Q: What is the target, and where is its site?

A: It is a Terrabacteria response regulator with a CheY-like receiver domain and a winged-helix DNA-binding domain, though this sequence may cover just one domain. The site spans helices and neighboring strands and loops.

Q: Here is the target: MTKPMKYRDLVRLLKNAGFVFAREGKGDHEVWEHPELSRPVILTQTREISPAVTRIALKAIEQLSKNA

And the starting antibody Fv: VH: EVQLVESGAEVKKPGASVKVSCKASGYTFTDYNMHWVRQAPGQRLEWMGWIIIEIGLTKYSQKFQDRVTITRDTSASTAYMELSSLRSEDTAIYYCARLHPTIERSGGYYNTLYLAYWGQGTLVTVSS VL: QSALTQPASVSGSPGQSITISCTGTSSDIGANNYVSWFQQHPGKAPKLMLYDVSNRASGVSSRFSGSKSGNTASLTISGLQAEDEADYYCSSLINGPTFVFGGGTKLTVL

Computed backbone of the complex, before any changes:
Amino acid sequence: MTKPMKYRDLVRLLKNAGFVFAREGKGDHEVWEHPELSRPVILTQTREISPAVTRIALKAIEQLSKNA
Amino acid sequence: EVQLVESGAEVKKPGASVKVSCKASGYTFTDYNMHWVRQAPGQRLEWMGWIIIEIGLTKYSQKFQDRVTITRDTSASTAYMELSSLRSEDTAIYYCARLHPTIERSGGYYNTLYLAYWGQGTLVTVSS
Amino acid sequence: QSALTQPASVSGSPGQSITISCTGTSSDIGANNYVSWFQQHPGKAPKLMLYDVSNRASGVSSRFSGSKSGNTASLTISGLQAEDEADYYCSSLINGPTFVFGGGTKLTVL
Repeated sequence: MTKPMKYRDLVRLLKNAGFVFAREGKGDHEVWEHPELSRPVILTQTREISPAVTRIALKAIEQLSKNA
Repeated sequence: EVQLVESGAEVKKPGASVKVSCKASGYTFTDYNMHWVRQAPGQRLEWMGWIIIEIGLTKYSQKFQDRVTITRDTSASTAYMELSSLRSEDTAIYYCARLHPTIERSGGYYNTLYLAYWGQGTLVTVSS
Repeated sequence: QSALTQPASVSGSPGQSITISCTGTSSDIGANNYVSWFQQHPGKAPKLMLYDVSNRASGVSSRFSGSKSGNTASLTISGLQAEDEADYYCSSLINGPTFVFGGGTKLTVL
């Protein structure tokens, strides 16, 4: 089971993987994009990111290794 | 203080493999990527790949992807680069280097990203 | 993998100023300001001199300065000294955090 992550830690991973903050979305959402991926990662502006969102983000990061 | 200490020089025959280690100290090892860069005699620096230490995920240069494997041992604060099927053209100094990323919540990359810390280099000589 | 273009060599006399160019494309140097310059003396690891085009790394002399215009970045060394004789490499970030390097410039101080 994917554990929740702090926003700060997950953003650090996204940046380390080459994601770029693209824009703010509706409400408290953020859009993070990677030039090698077609789907963005959507985060909530909260201190702790839910397990579900964390899992989606980690899978997007993992896909970058497979796209090599 | 941030330090990256690499394993000692190696001499290999064509077709063998080499595994270079890079022991990190002075920072939280899992927070930063580790990069590997090589330099053949009289040649430019060549980026080989990186690893996201926290999760073990790697990305390799297209030139090396068939032969390079980058790993880490978080309990030992050590990264590794293994290059297989060695040829004489692989004779080079192999460096580990740490990126200095910043955390930012804004559009695009406008914080600094650079290879600030380098190991001392590991000479790998491939000869028959 | 693309490479950034640098002159193979540059020379100058003590006290003079010299400039080393680093030309890339709109996909690297033209796309962002993550341009770094490294100095490398024989047998030594590269040493970071400048980052973000023009920011000096800690302890680097104000004689080193940097700029960028379009797809070309420049390193300028004023008041040349014998110790500045080294190889100089530029780098740029592409498809982050993937780096591309220039071919290097040998600086000779005559």

How should I read the results?

A: All structures and binding outcomes here are computed predictions, not measurements. Numbering runs sequentially along each chain. Each mutant is compared with the baseline, the best design so far.

Q: If heavy-chain I became W at position 52, would binding suffer?

A: Yes, predicted binding suffers badly. In CDR-H2, I52 rests against target A17. Tryptophan may be too bulky there, but the mutant has no reliable pose to show it.

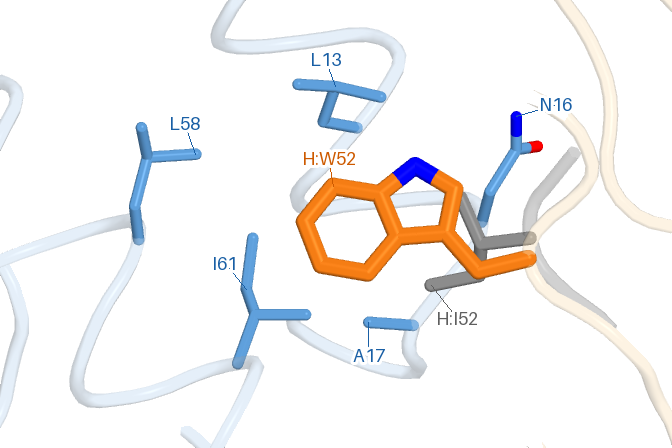
Heavy-chain I to W at position 52, with the old side chain gray, the new one orange, and target residues including A17 and I61 blue. Only one of the repeated predictions is pictured each time, with dashes for its possible hydrogen bonds; some don't hold up in repeat predictions, and the text doesn't count them.

Q: What's the effect of heavy-chain I to V at position 52 with G to R at position 108?

A: Negative, strongly so in the prediction. Valine shortens the side chain meeting target A17, while arginine adds bulk and charge where G108 grazes target F21. No dependable pose emerges, and either mutation could be responsible.

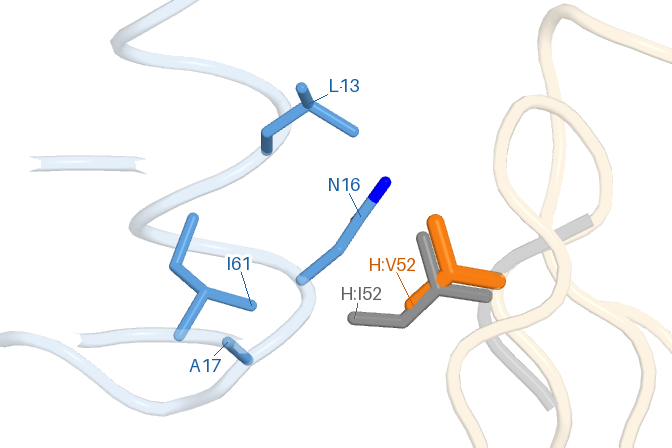
Heavy-chain I to V at position 52, overlaid on the baseline pose near target A17 and I61.

Q: True or false: heavy-chain N to D at position 33 weakens binding.

A: True, it is predicted to become much weaker. In CDR-H1, N33 lies against target N16 and hydrogen-bonds to its backbone. Aspartate adds charge and removes a hydrogen-bond donor, a plausible cause, though the mutant cannot be placed confidently.

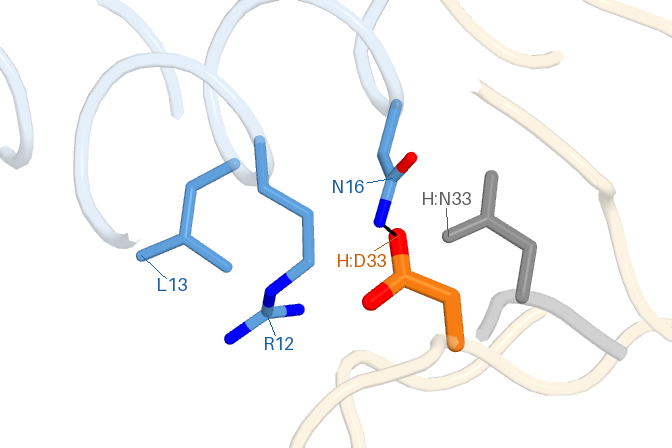
Heavy-chain N to D at position 33, near target R12, L13 and N16.

Q: How does heavy-chain N to E at position 33 look, with Y to H at position 109?

A: Poor; modelled binding deteriorates sharply, leaving the pose uncertain. Y109 has no stable target contact here, so another acid beside target N16 is the likelier culprit, although this mutant doesn't isolate it.

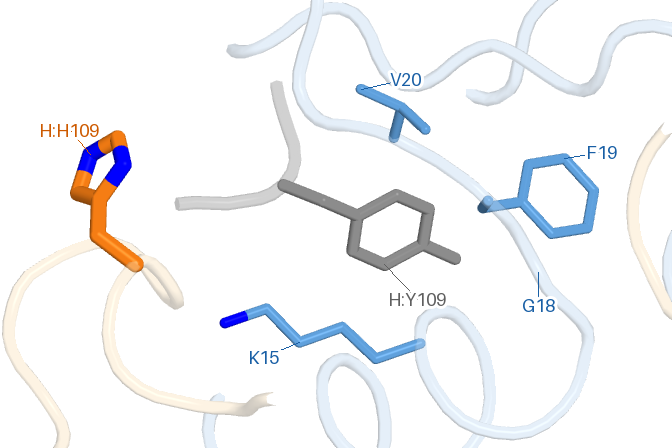
Heavy-chain Y to H at position 109, overlaid on the baseline pose near target K15 and V20.

Q: Is heavy-chain T to S at position 102, with G to D at position 108, likely to make the antibody stickier?

A: No, predicted binding is about unchanged, so the baseline stays. S102 keeps threonine's hydrogen bond to target K15, made through the antibody's backbone. D108 gives up only a glancing contact with target F21.

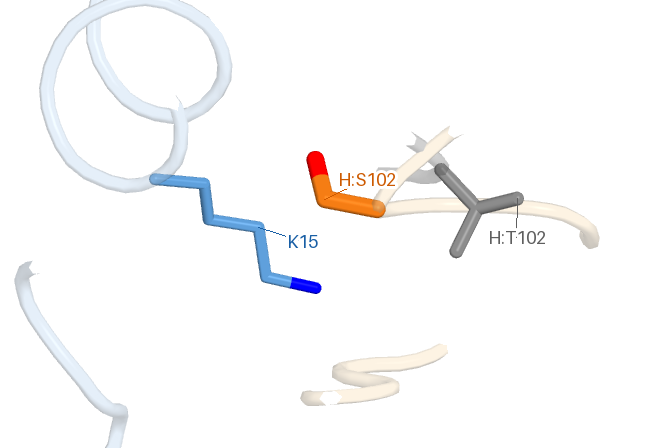
Heavy-chain T to S at position 102, beside target K15.

Q: Is heavy-chain N to S at position 33 an upgrade?

A: Yes, a predicted upgrade, and the new baseline. S33 still lies against target N16, hydrogen-bonding through its own backbone in this model. Light-chain Y34 gains contact with target V20, while heavy-chain L57 loses target E62. A small, neutral polar residue seems to fit where acids don't.

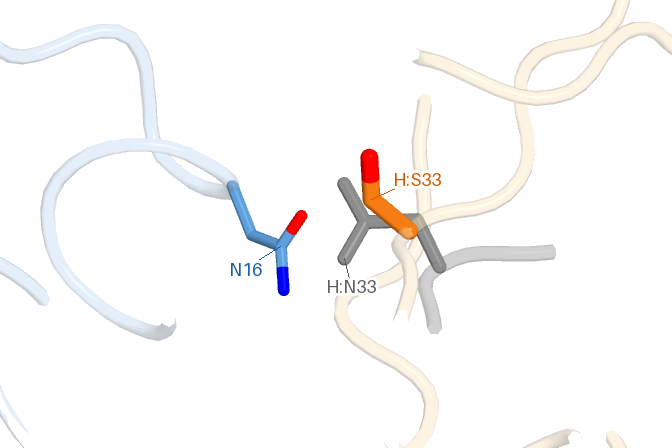
Heavy-chain N to S at position 33, beside target N16.

Q: Would binding suffer with heavy-chain Y to M at position 109 and light-chain Y to V at position 34?

A: Yes, it is predicted to suffer. Light-chain V34 loses the tyrosine's contact with target V20, perhaps for lack of reach. Heavy-chain residue 109 merely brushes target V20 instead of K15, and heavy-chain W50 leaves target A17. The mutations' effects can't be separated.

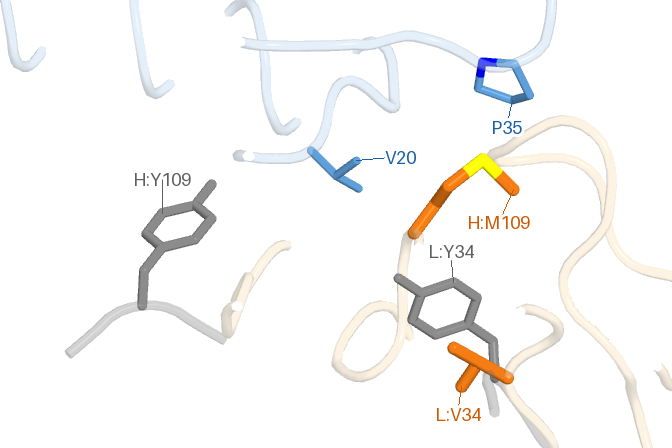
Heavy-chain Y to M at position 109 and light-chain Y to V at position 34 near target V20 and P35, with the baseline overlaid on the new pose.

Q: What about heavy-chain N to E at position 111 with light-chain P to L at position 97?

A: Neutral, by prediction, so neither is kept. Heavy-chain E111 retains target V20 but loses asparagine's packing against target F21 and the hydrogen bond to its backbone. Light-chain L97 covers target A17 and G18 as proline does. Heavy-chain W50 again leaves target A17.

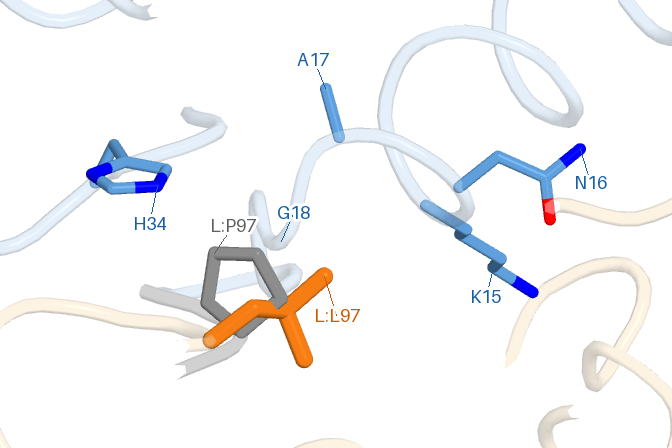
Light-chain P to L at position 97, near target A17, G18 and H34.

Q: True or false: heavy-chain L to E at position 113 makes a weaker binder.

A: True, far weaker in the prediction, with no trustworthy pose. In CDR-H3, L113 nestles against target K15, G18 and V20. Burying a charge there probably costs more than the nearby lysine can repay.

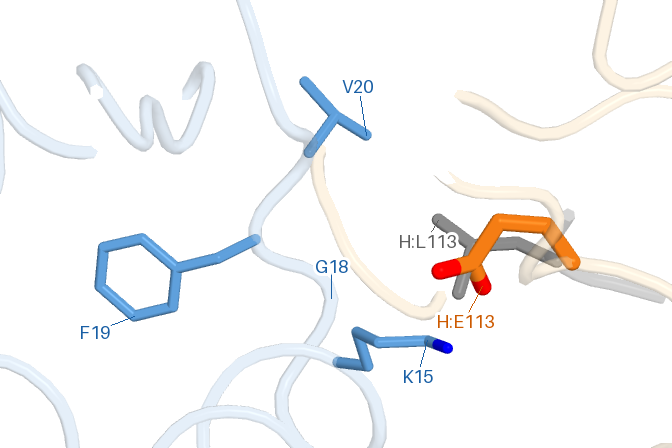
Heavy-chain L to E at position 113, near target K15, G18 and V20.

Q: How does light-chain N to S at position 32 look, with P to L at position 97?

A: Promising: computed binding improves greatly, and both join the baseline. Residue 32 has no stable target contact before or after, and residue 97 still covers target A17 and G18, so their own contacts don't explain it. Elsewhere, heavy-chain W50 moves from target A17 to L64, and heavy-chain I55 and L57 gain target L13 and E62, respectively. Neither mutation is tested alone, so neither gets sole credit.

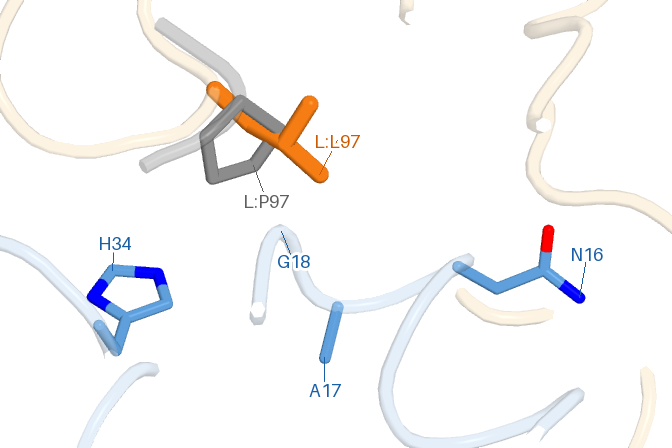
Light-chain P to L at position 97, near target N16, A17 and G18.

Q: Is heavy-chain Y to R at position 110, with L to D at position 113, likely to be stickier?

A: No, it is expected to be far less sticky. Residue 110 has no lasting target contact either way. L113 now only skims target K15 and V20, and aspartate skims K15 alone. Heavy-chain W50, I55 and L99 lose target L64, L13 and N16, respectively. This fits acids being unwelcome at 113, though arginine may contribute.

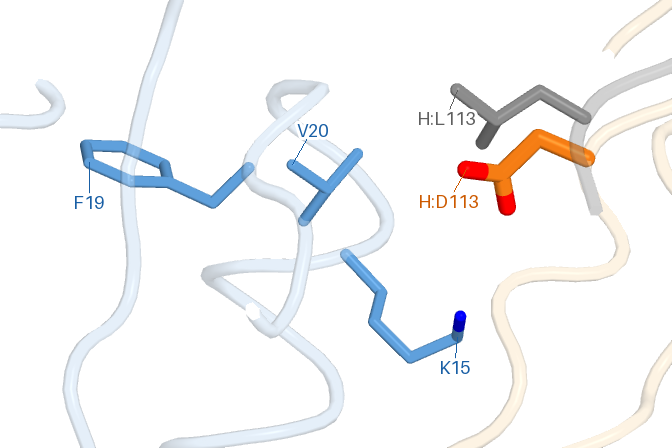
Heavy-chain L to D at position 113, near target K15, F19 and V20.

Q: Is heavy-chain D to Q at position 31 an upgrade?

A: Yes, a modelled upgrade, carried into the baseline. Q31 gives up the salt bridge to target R12 but still lies against it and keeps a backbone hydrogen bond to target N16. Heavy-chain T102 gains target W32, and heavy-chain Y109 gains target K15. That added packing may outweigh the lost charge pair.

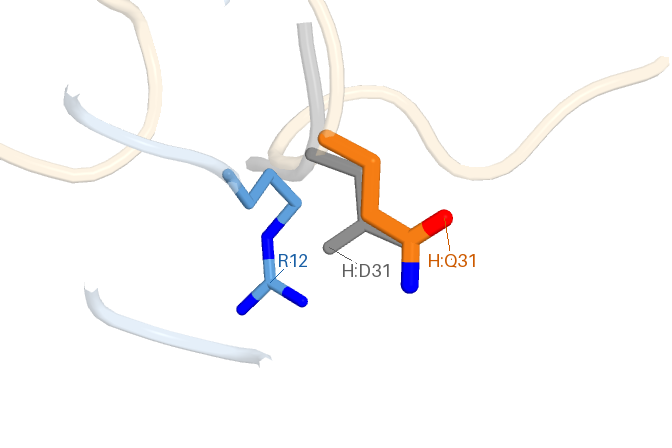
Heavy-chain D to Q at position 31, beside target R12.

Q: If heavy-chain I became P at position 103, would binding suffer?

A: Yes, predicted binding suffers. I103 only grazes target K15, whereas P103 and its neighbor T102 form backbone hydrogen bonds to it. However, heavy-chain W50, T102 and Y109 lose target L64, W32 and V11, respectively. Proline may reshape CDR-H3, buying hydrogen bonds at the expense of packing.

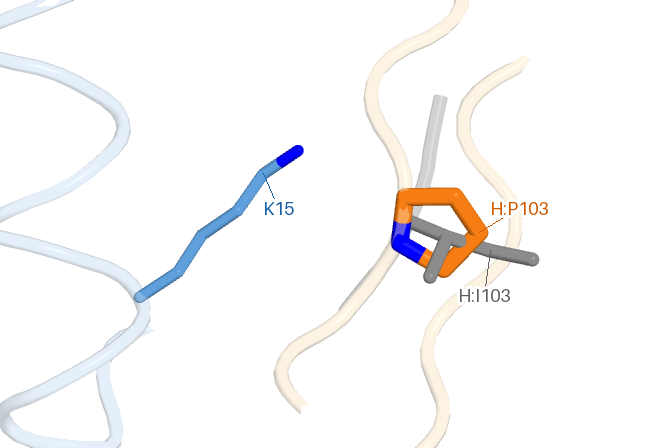
Heavy-chain I to P at position 103, beside target K15.

Q: What's the effect of heavy-chain Y to W at position 32 with E to R at position 54?

A: Negative, by a wide predicted margin. E54 forms a salt bridge with target R12 and leans on L13; arginine only brushes target M5 and D9, perhaps repelled by R12. Heavy-chain residue 32 stays marginal, grazing target R12 as well as N16, but could share the blame. Heavy-chain S33 loses its hydrogen bond, made in this baseline to target N16's backbone.

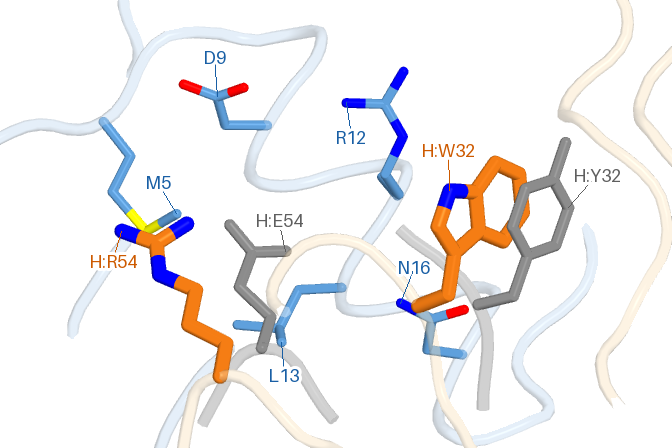
Heavy-chain E to R at position 54 and Y to W at position 32, near target D9, R12 and N16.

Q: True or false: heavy-chain P to G at position 101 weakens binding.

A: True, computed binding is far weaker. Proline presses against target K15, which glycine hardly reaches, and glycine may also loosen the loop. Heavy-chain I103 gains packing and heavy-chain R105 pairs with target E30, but heavy-chain S33 loses its hydrogen bond, while heavy-chain W50 and I55 leave target L64 and L13.

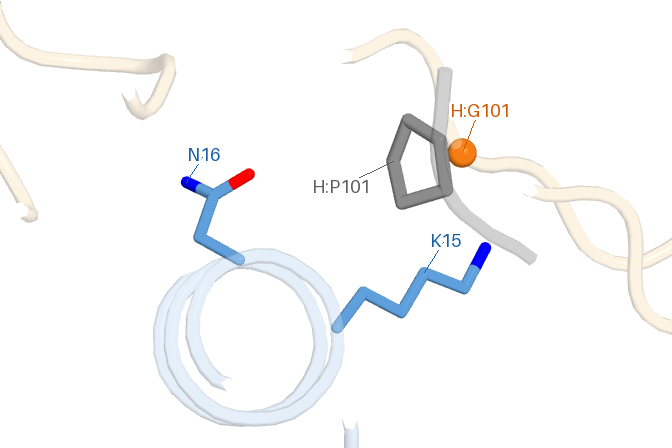
Heavy-chain P to G at position 101, near target K15 and N16.

Q: How does heavy-chain L to M at position 57 look, with Y to S at position 109?

A: Poor; predicted binding falls steeply. M57 keeps leucine's contacts with target I61, E62 and S65. Y109 by now hydrogen-bonds to target Y7 and sits against target V11, K15, F21 and W32, and serine loses all of that. The missing ring is the likelier cause, though it isn't tested separately.

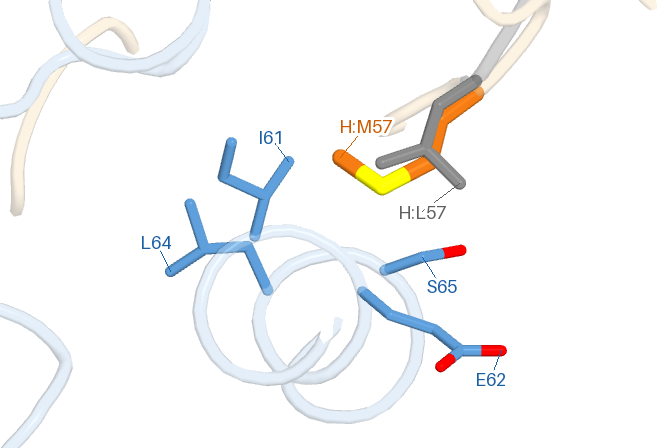
Heavy-chain L to M at position 57, near target I61, E62 and S65.

Q: Is heavy-chain S to G at position 33, with L to M at position 99, likely to be stickier?

A: No, much less sticky in the prediction. S33 and L99 both rest against target N16. Glycine loses the hydrogen bond and scarcely touches it, while methionine makes no stable contact. Packing against target K15, W32 and L64 also recedes. Either mutation could be disrupting the fit.

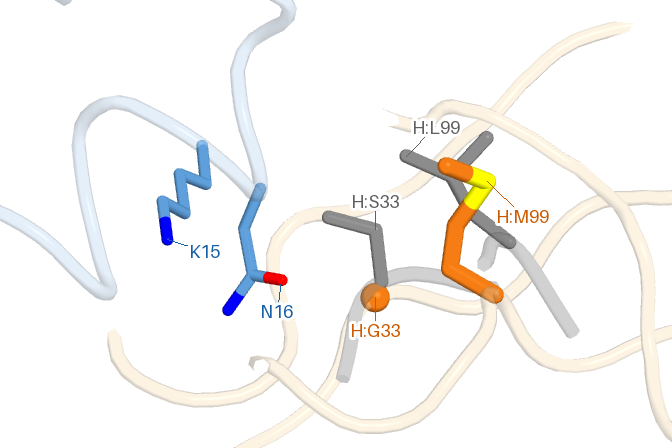
Heavy-chain S to G at position 33 and L to M at position 99, near target K15 and N16.

Q: Which design comes out best overall?

A: The one with heavy-chain D to Q at position 31 and N to S at position 33, plus light-chain N to S at position 32 and P to L at position 97. It is predicted to bind far better than the start, with a confidently modelled interface.

Its sequence is: VH: EVQLVESGAEVKKPGASVKVSCKASGYTFTQYSMHWVRQAPGQRLEWMGWIIIEIGLTKYSQKFQDRVTITRDTSASTAYMELSSLRSEDTAIYYCARLHPTIERSGGYYNTLYLAYWGQGTLVTVSS VL: QSALTQPASVSGSPGQSITISCTGTSSDIGASNYVSWFQQHPGKAPKLMLYDVSNRASGVSSRFSGSKSGNTASLTISGLQAEDEADYYCSSLINGLTFVFGGGTKLTVL

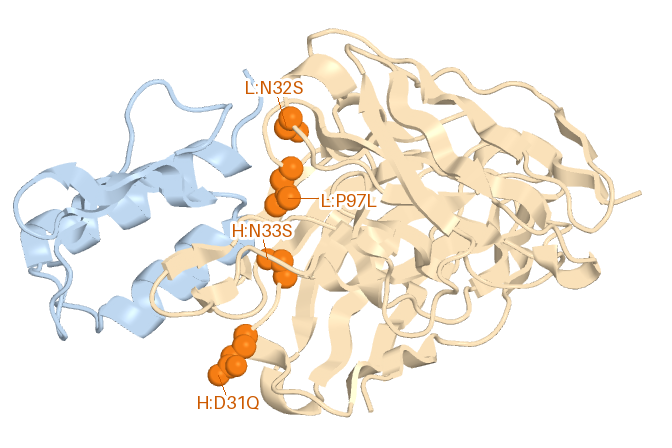
The final complex, with the target pale blue, the antibody pale orange, and side chains that differ from the start as orange spheres.

Q: What does this target want from a binder?

A: The predictions favor a close, uncharged fit around target N16: heavy-chain Q31, a small polar S33 and a nonpolar L99. They also favor nonpolar packing along the helices, with heavy-chain W50 on target L64, I52 on target A17, I55 on target L13 and L57 on target I61. Light-chain L97 covers target A17 and G18.

In heavy-chain CDR-H3, the favored design has a rigid P101 against target K15, an aromatic Y109 against target V11, F21 and W32, and leucine at 113. Heavy-chain E54 and K59 supply complementary charges for target R12 and E36.

In the heavy chain, the predictions argue against acids at 33 or 113, tryptophan at 52, glycine at 101 and proline at 103. Paired mutations suggest, less firmly, avoiding a positive charge at 54 or a small residue at 109.